The target was an SgcJ/EcaC family oxidoreductase from Pseudonocardia sp.

Target sequence: MVQADSGIRTEIDQVNRRFEEALEQGDAAAVGSVYTDDAVLLPPNGPMTNGRDAITKYWQGVMDMGLRGIELRTLSFVQDGDDAAHEIGTASLAIKPEGGEPMTDSVKYVVLWRREAAGEWRLAVDIWNGAG

Starting nanobody, numbered sequentially along the chain: QVKLEESGGGLVQAGRSLRLSCAASEHFIYMYAMGWFRQAPGKERESVAVINLRDGSTSYADSVKGRFTISRDNAKKTLYLQMNSLKPEDTAVYYCAAAHDPDYNFDSWGQGTQVTVSS

Predicted structure:
């Protein structure tokens, strides 16, 4: 039996599970679909990536380089308004580089969430860097 | 910013070989390209060898083709430059660099390692 969580946190958790599943399946379009149309991605040490189409290409690129899976763990979630929230979390990345052994990496992240006009919550800003 | 740390430089006789290493602080999945550059005293920094990390293709300066080989070890996050048949003209500080965009705008640089080739 699934424990019901109230309101927005349950919806956010479901979106995060869809992100994880899509990435594990290698489906960059599905990964991109969790972002708003005008979302901004801020990966470590690289340029900002603007818009869902570019973000989809970004995730395809890192999967092509060996990213095989991601496990997200929400540490805090705060609703900032009717249509806005922020999440702080950590992620474990499963990586199999070409010609190398499987490995993992750990990152910490902030996601700014927006509720769109149709009521769906999507990632509007996504930034991460190494956990240490 | 990615930390890049070169090693393996030193003094070597002409005709001999040397292998440079560059350790990166992040996984190569975030990068598009890495390369080796060099700067001799009083000269401009020049590209020596570049590798596209996505498809493995390489390019070399004409002066080093057939003698130098760029390679990488993804698991160790390490870039290599094998330098064979060294000449005094190869004397320079060698720098490792990384690019995080597809246009190869190199945005991260190491401190450099000195290679001195004596007659």

All structures and binding outcomes below came from computational prediction, and none was measured.

The first candidate carried the nanobody replacements Tyr30Leu in CDR1 and Leu53Pro and Arg54Tyr in CDR2. The starting design, which served as the reference, had no reliable placement on the target, so the old residues had no assignable partners. In summary, the prediction was a setback. The variant had no reliable placement either, leaving no contacts to explain the result.

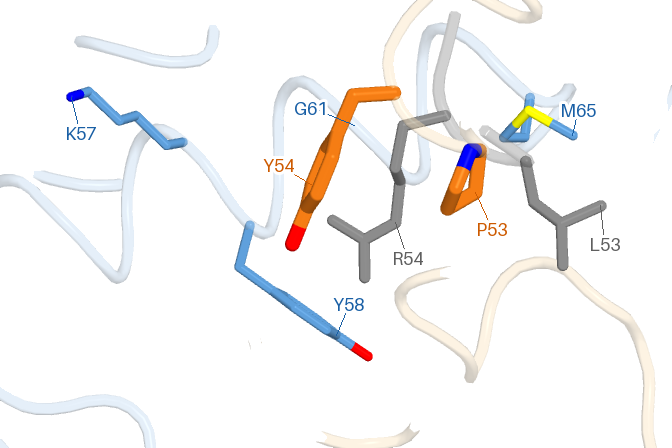
Arg54Tyr and Leu53Pro near target Lys57, Tyr58, Gly61 and Met65, with the old binder laid onto the new pose, old side chains in gray, new ones in orange and target residues in blue. Dashes in these pictures mark polar contacts in a single prediction; some don't hold up in repeat predictions, and the text doesn't count them.

Next came Glu26Lys and Phe28Tyr in CDR1 with Leu53Phe, again at positions without known partners. Due to these replacements, the predicted interaction was undermined. Reversing a charge, adding a hydroxyl and enlarging a hydrophobic side chain still produced no settled complex, so the cause stayed unclear.

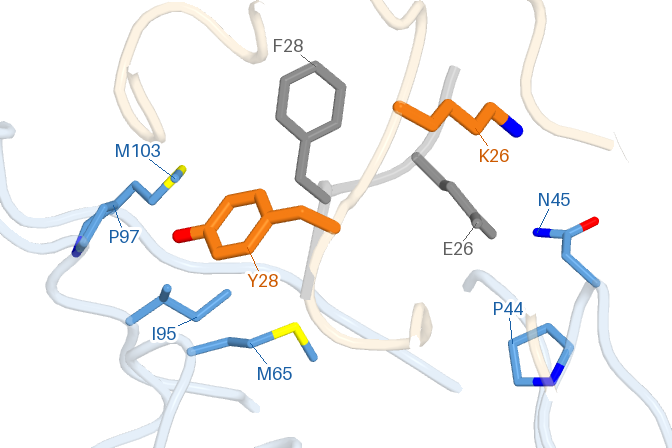
Glu26Lys and Phe28Tyr with target Pro44, Asn45, Met65, Ile95, Pro97 and Met103.

Phe28Trp was then combined with His100Tyr and Tyr104Arg in CDR3, all without established contacts beforehand. This variant was predicted to be a far stronger binder than the reference, and it became the new reference. A defined complex appeared, in which Tyr100 lay against target Asn45, Trp28 grazed target Met65, and Arg104 had no persistent partner. Tyrosine's larger ring may have suited the Asn45 loop better than histidine's, but the gain belonged to the three replacements together. Unchanged residues supplied much of the interface, notably the nanobody's Ile29 and Tyr30.

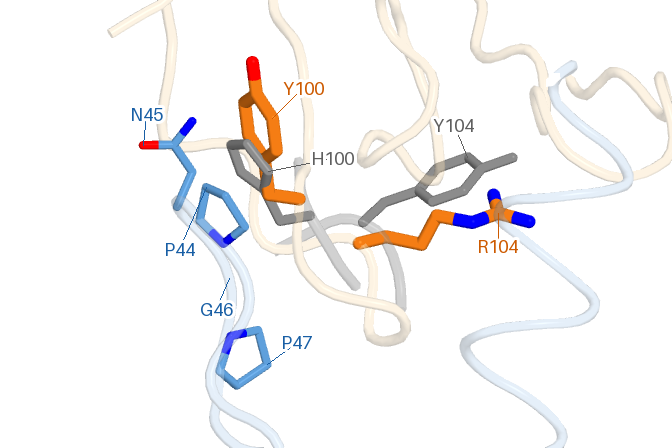
His100Tyr and Tyr104Arg with the target loop of Pro44, Asn45, Gly46 and Pro47.

The following candidate paired Leu53Pro with Tyr100Phe. Leu53 had rested on Met65 in a target helix, and Tyr100 on Asn45. The sequence containing both was predicted to bind much more loosely, and its placement became uncertain. Proline restricts the backbone and reaches less far than leucine, while phenylalanine lacks tyrosine's hydroxyl beside a polar target residue. Either change could have been responsible.

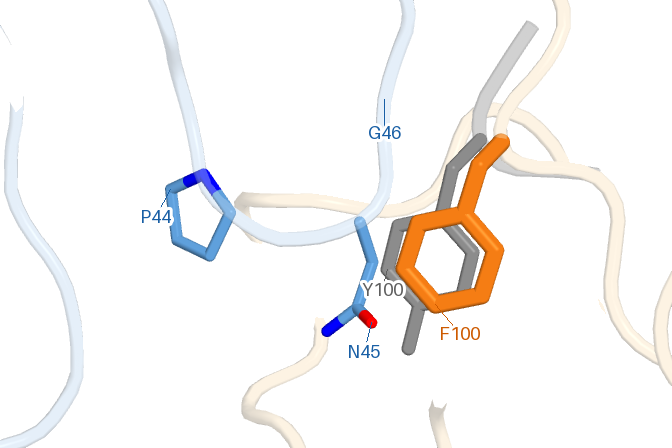
Tyr100Phe beside target Pro44, Asn45 and Gly46.

Trp28Gln, Ile29Leu and Tyr30Gln rewrote the middle of CDR1. Trp28 had only brushed Met65, but Ile29 had nestled among target Val62, Met65, Leu67 and Ile95, and Tyr30 had leaned on target Pro44 and Trp128, hydrogen bonding to the latter. The predicted result was a major setback, with no trustworthy complex. Losing two aromatic side chains and shifting the branch point at position 29 probably spoiled the fit to this largely hydrophobic surface.

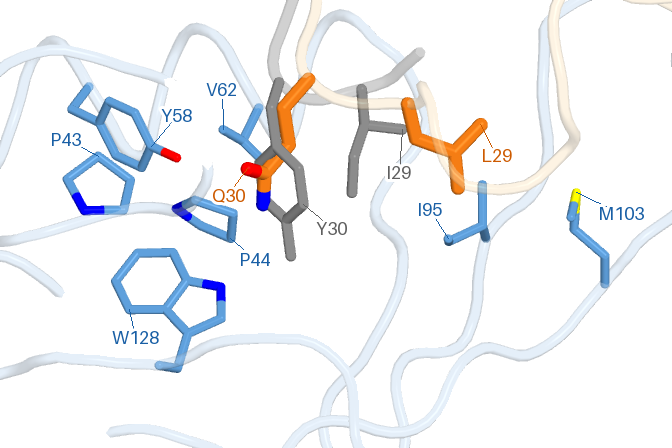
Tyr30Gln and Ile29Leu, laid onto the earlier design's pose, near target Pro44, Tyr58, Val62, Ile95 and Trp128.

The same positions, with the same original partners, then received Trp28Ser, Ile29Val and Tyr30Phe. With these replacements, the modelled interaction was severely undermined, although a defined complex remained. Ser28 still grazed Met65, and Val29 kept isoleucine's partners while adding target Gly66. Phe30 lay against target Tyr58, Val62, Leu93 and Trp128, but lost Pro44 and the hydrogen bond. The nanobody's His27 also moved to target Pro97, giving up its packing on Ile95 and Asp105 and its hydrogen bond to Asp105. The additional hydrophobic contacts apparently did not make up for the lost polar ones, which may have held CDR1 in register.

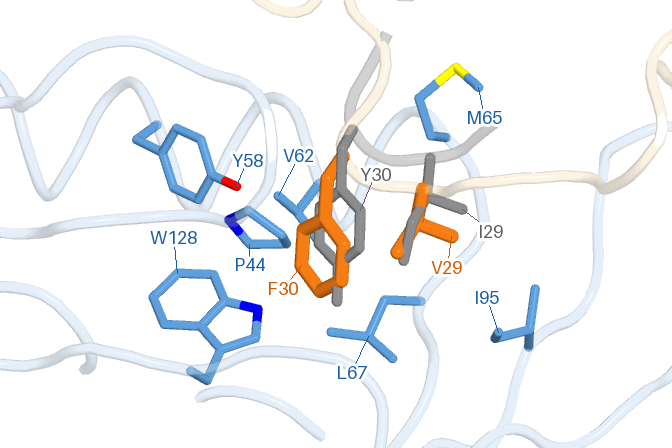
Ile29Val and Tyr30Phe among target Pro44, Tyr58, Val62, Met65, Leu67, Ile95 and Trp128.

Another candidate combined Glu26Lys, Leu53Met and Tyr100Arg. Glu26 had skimmed Asn45, Leu53 had contacted Met65, and Tyr100 had rested on Asn45. This variant was a much weaker predicted binder than the reference. Lys26 had no lasting contact, Met53 stayed on Met65, and Arg100 both packed on Asn45 and hydrogen bonded to its backbone. Tyr30 also picked up Tyr58 and Val62. These contacts did not explain the loss, though the added positive charge or the greater flexibility of the new side chains may have been costly.

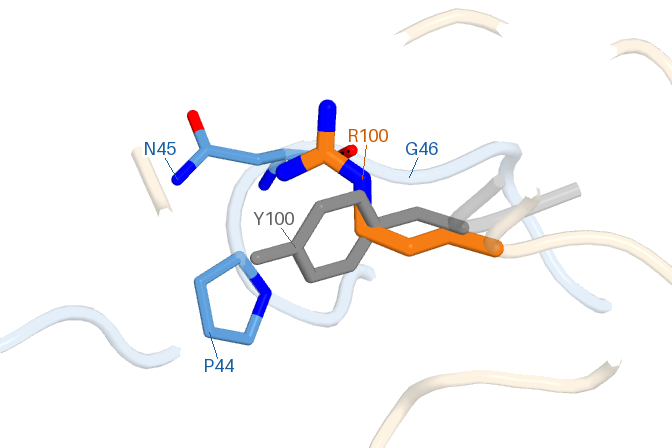
Tyr100Arg beside target Pro44, Asn45 and Gly46.

Trp28Arg and Leu53Gly changed two neighbors of Met65, which the tryptophan had touched lightly and the leucine more fully. The sequence containing them was expected to bind far more loosely, and no dependable pose emerged. Glycine removed a side chain and arginine introduced a charge, so methionine's nonpolar surface plausibly lost some of its cover.

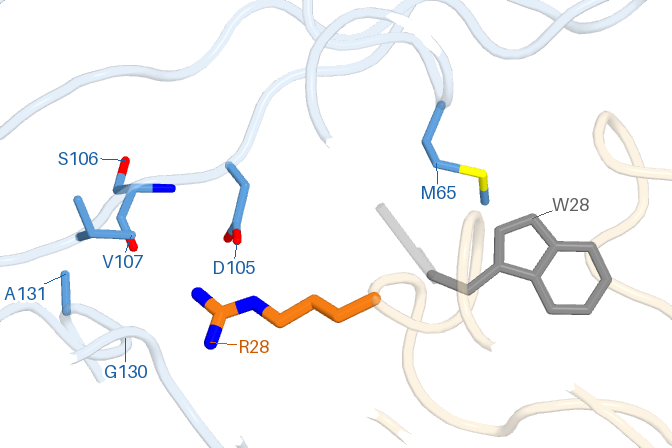
Trp28Arg, laid onto the earlier design's pose, near target Met65, Asp105 and Val107.

Ile29Glu, Tyr32Val and Arg54Tyr followed. Ile29 had occupied the hydrophobic patch around Val62 and Leu67, Tyr32 had just reached Tyr58, and Arg54 had lain along target Gly61 and Met65. Overall, the prediction was a large setback, and the nanobody could no longer be placed with confidence. Glutamate was the likeliest problem, since burying a carboxylate among nonpolar side chains is expensive, but the other replacements may have contributed.

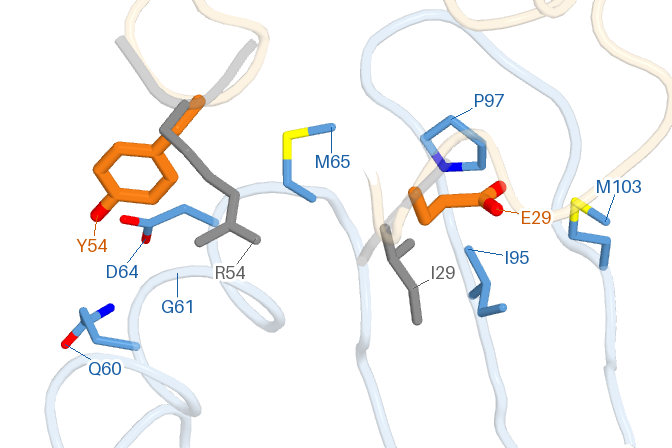
Ile29Glu and Arg54Tyr, laid onto the earlier design's pose, near target Gly61, Asp64, Met65 and Ile95.

The next set was Tyr30Ile, Leu53Val and Asp107Gly. Tyr30 had engaged Pro44 and Trp128, Leu53 had met Met65, and the CDR3 residue Asp107 had been marginally in touch with Asn45. Owing to this set, the computed interaction was badly weakened and lacked a settled geometry. Isoleucine and valine are hydrophobic, but both are shorter than the residues they replaced, suggesting that reach and shape also mattered. Glycine may additionally have loosened CDR3.

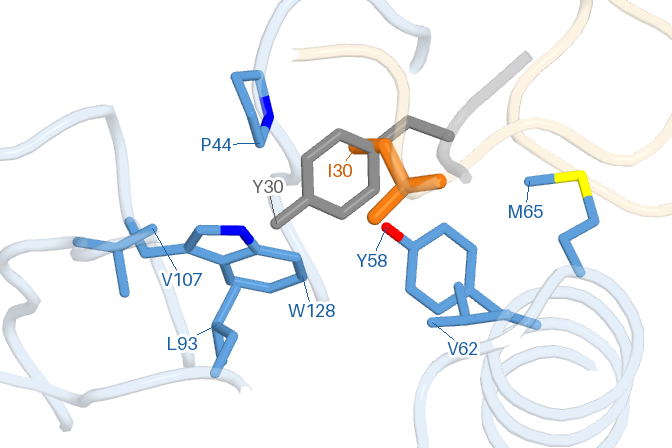
Tyr30Ile near target Pro44, Tyr58, Val62, Leu93 and Trp128.

Ala99Ser and Pro102Glu both fell in CDR3, where Ala99 had no regular partner and Pro102 had sat against target Pro47. This variant was predicted to be a stronger binder than the reference and took its place. Glu102 formed a salt bridge with Lys57 on the target helix, while Ser99 remained without a steady contact. Trading a nonpolar contact for a complementary charge pair was the likely benefit, although an effect of serine on the loop could not be excluded.

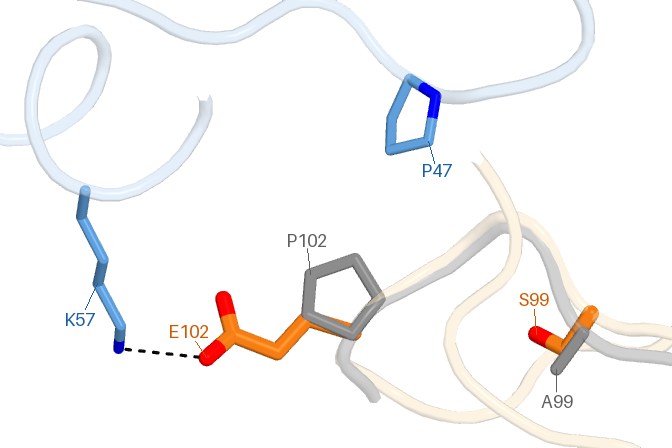
Pro102Glu and Ala99Ser with target Pro47 and Lys57.

On that background, Tyr30Ser and Tyr100Phe altered the tyrosine that bonded to Trp128 and the one that lay on Asn45. The resulting sequence was predicted to bind much less tightly, with no credible pose. Serine kept a hydroxyl at position 30 but probably could not reach as far or replace the ring's packing. Position 100 kept its ring and lost its hydroxyl, and the two effects could not be separated.

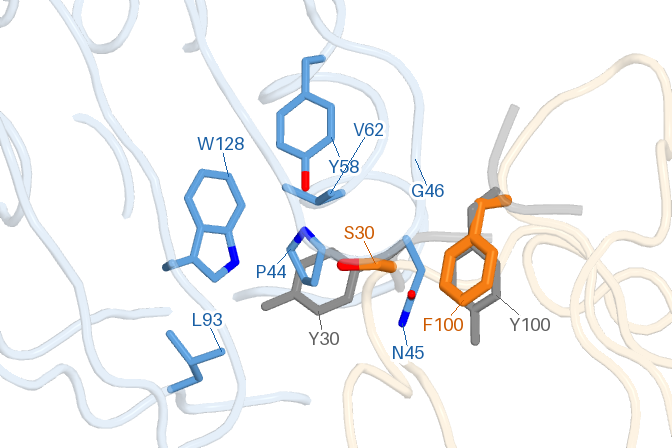
Tyr30Ser and Tyr100Phe near target Pro44, Asn45, Tyr58 and Trp128.

Asn52Asp in CDR2 was tried with Asp107Ser. Asn52 had made no sustained contact, and Asp107 had only brushed Asn45. The predicted verdict for the pair was an improvement, and it became the reference. Asp52 likewise had no sustained contact and Ser107 still brushed Asn45, so the contacts offered no explanation. Moving a negative charge from CDR3 to CDR2 may have acted indirectly on loop shape or electrostatics.

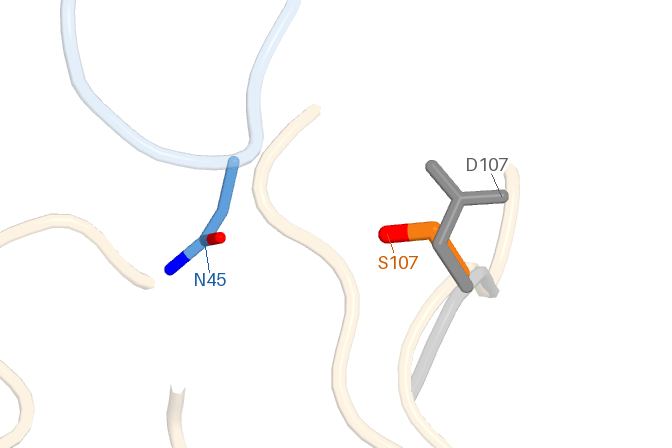
Asp107Ser beside target Asn45.

Ile29Val and Arg54Ala shortened the residue in the Val62, Met65, Leu67 and Ile95 patch and the one lying along Gly61 and Met65. As a result, the predicted interaction was greatly undermined, and the pose became unreliable. Valine had retained the patch contacts in an earlier, also unfavorable candidate, so the loss of arginine's long chain against the helix may have mattered here. A looser fit by valine could have contributed both times.

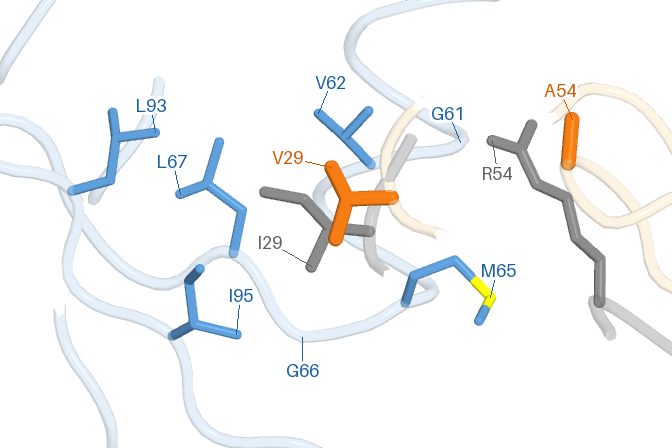
Ile29Val and Arg54Ala near target Gly61, Val62, Met65, Leu67 and Ile95.

Tyr30Lys and Leu53Ser replaced the ring against Pro44 and Trp128 and the leucine against Met65. This variant was modelled as a far weaker binder than the reference, without a well-defined complex. Both replacements put polar groups where the target presented mostly nonpolar surface, and lysine, despite its length, offered no flat face for packing.

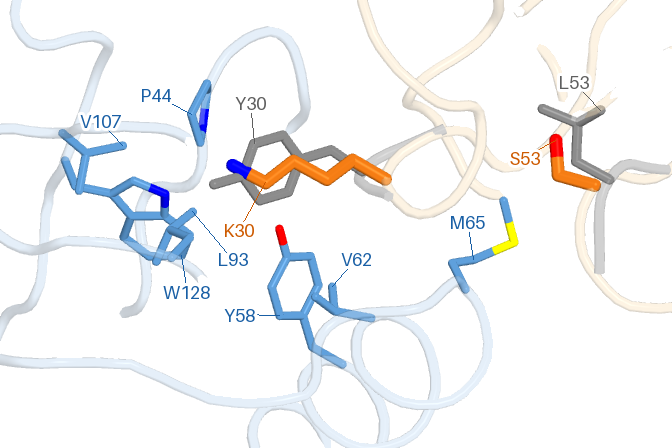
Tyr30Lys and Leu53Ser, laid onto the earlier design's pose, near target Pro44, Val62, Met65 and Trp128.

Tyr30Leu, Leu53Val and Tyr100Glu changed residues that had contacted Pro44 and Trp128, Met65, and Asn45, respectively. The sequence containing all three was computed to bind far more loosely and could not be positioned reliably. Leucine could not reproduce tyrosine's hydrogen bond, and valine shortened the reach toward Met65. Unlike Glu102 beside Lys57, Glu100 would presumably have faced a neutral loop with no opposite charge.

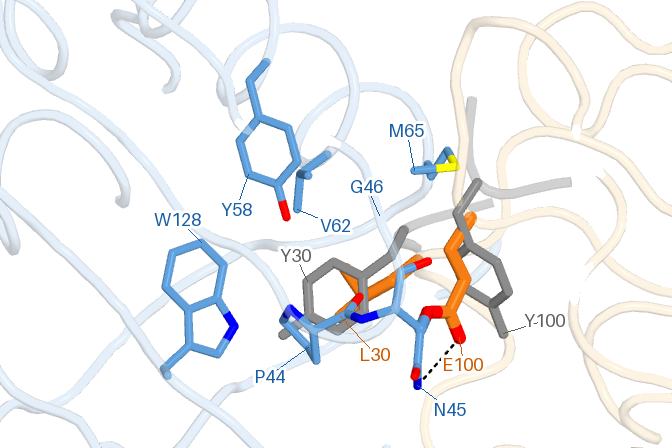
Tyr30Leu and Tyr100Glu near target Pro44, Asn45, Gly46, Tyr58 and Trp128.

Tyr30Asn and Tyr32Ile removed the CDR1 rings that had engaged Pro44 and Trp128 and, faintly, Tyr58. In sum, this was a severe predicted setback, with no convincing placement. Asparagine can hydrogen bond, but it was probably too short to stand in for Tyr30, the more involved of the two tyrosines.

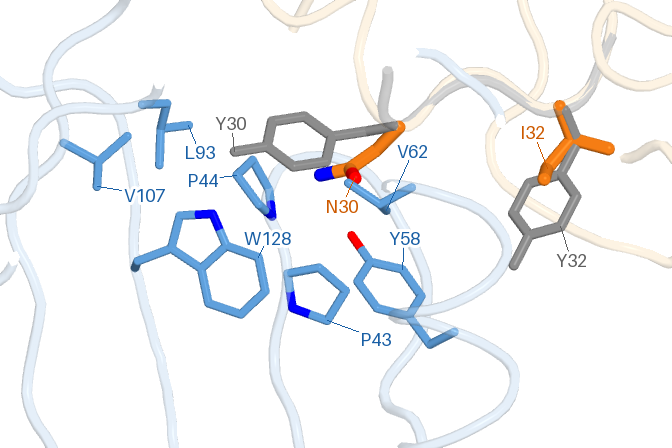
Tyr30Asn and Tyr32Ile, laid onto the earlier design's pose, near target Pro44, Tyr58, Val62 and Trp128.

Tyr30Val, Tyr100Gln and Ser107Arg replaced the partner of Pro44 and Trp128 along with two neighbors of Asn45, of which the serine had made only slight contact. Due to these replacements, the expected interaction was sharply weakened, and no stable pose was found. Losing both aromatic rings was a plausible cause, and a bulky arginine may also have crowded the Asn45 loop.

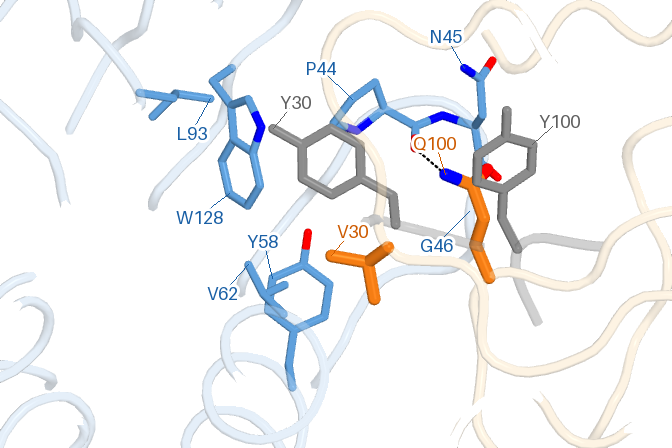
Tyr30Val and Tyr100Gln near target Pro44, Asn45, Val62 and Trp128.

The best design overall carried Phe28Trp, Asn52Asp, Ala99Ser, His100Tyr, Pro102Glu, Tyr104Arg and Asp107Ser. It had a confidently modelled interface and was predicted to bind far better than the start.

Its sequence was: QVKLEESGGGLVQAGRSLRLSCAASEHWIYMYAMGWFRQAPGKERESVAVIDLRDGSTSYADSVKGRFTISRDNAKKTLYLQMNSLKPEDTAVYYCAASYDEDRNFSSWGQGTQVTVSS

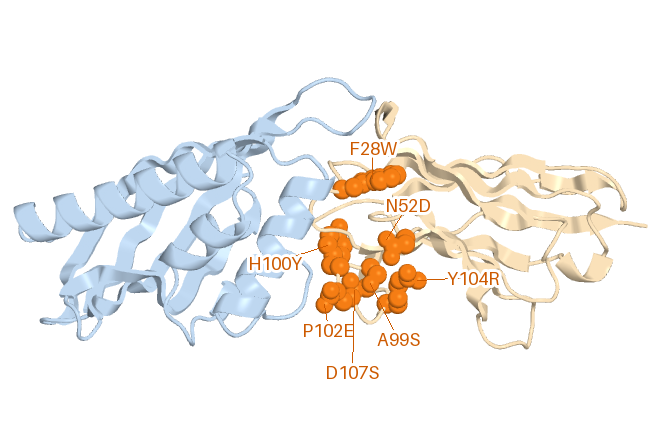
The whole final complex, with the target in pale blue, the binder in pale orange and side chains that differ from the start as orange spheres.

The predictions favored a CDR1 that combined hydrophobic fit with hydrogen bonds: Ile29 among target Val62, Met65, Leu67 and Ile95, Tyr30 against Pro44 and bonded to Trp128, and His27 against Ile95 and bonded to Asp105. In CDR2, they favored leucine at 53 on Met65 and the long side chain of Arg54 along Gly61 and Met65. In CDR3, the preferred arrangement placed Tyr100 on Asn45, Asp101 on Pro47 and an acidic residue at 102 opposite Lys57.

The predictions argued against shortening these side chains, putting charge into the hydrophobic patch, or giving up the ring or hydroxyl of Tyr30 or Tyr100. Every candidate that replaced Ile29, Tyr30, Leu53, Arg54 or Tyr100 fared worse, even with conservative substitutions, though each carried several replacements and no single one could be blamed. Once a defined complex existed, the predicted gains came from leaving that core intact and adjusting the polar and charged residues around it.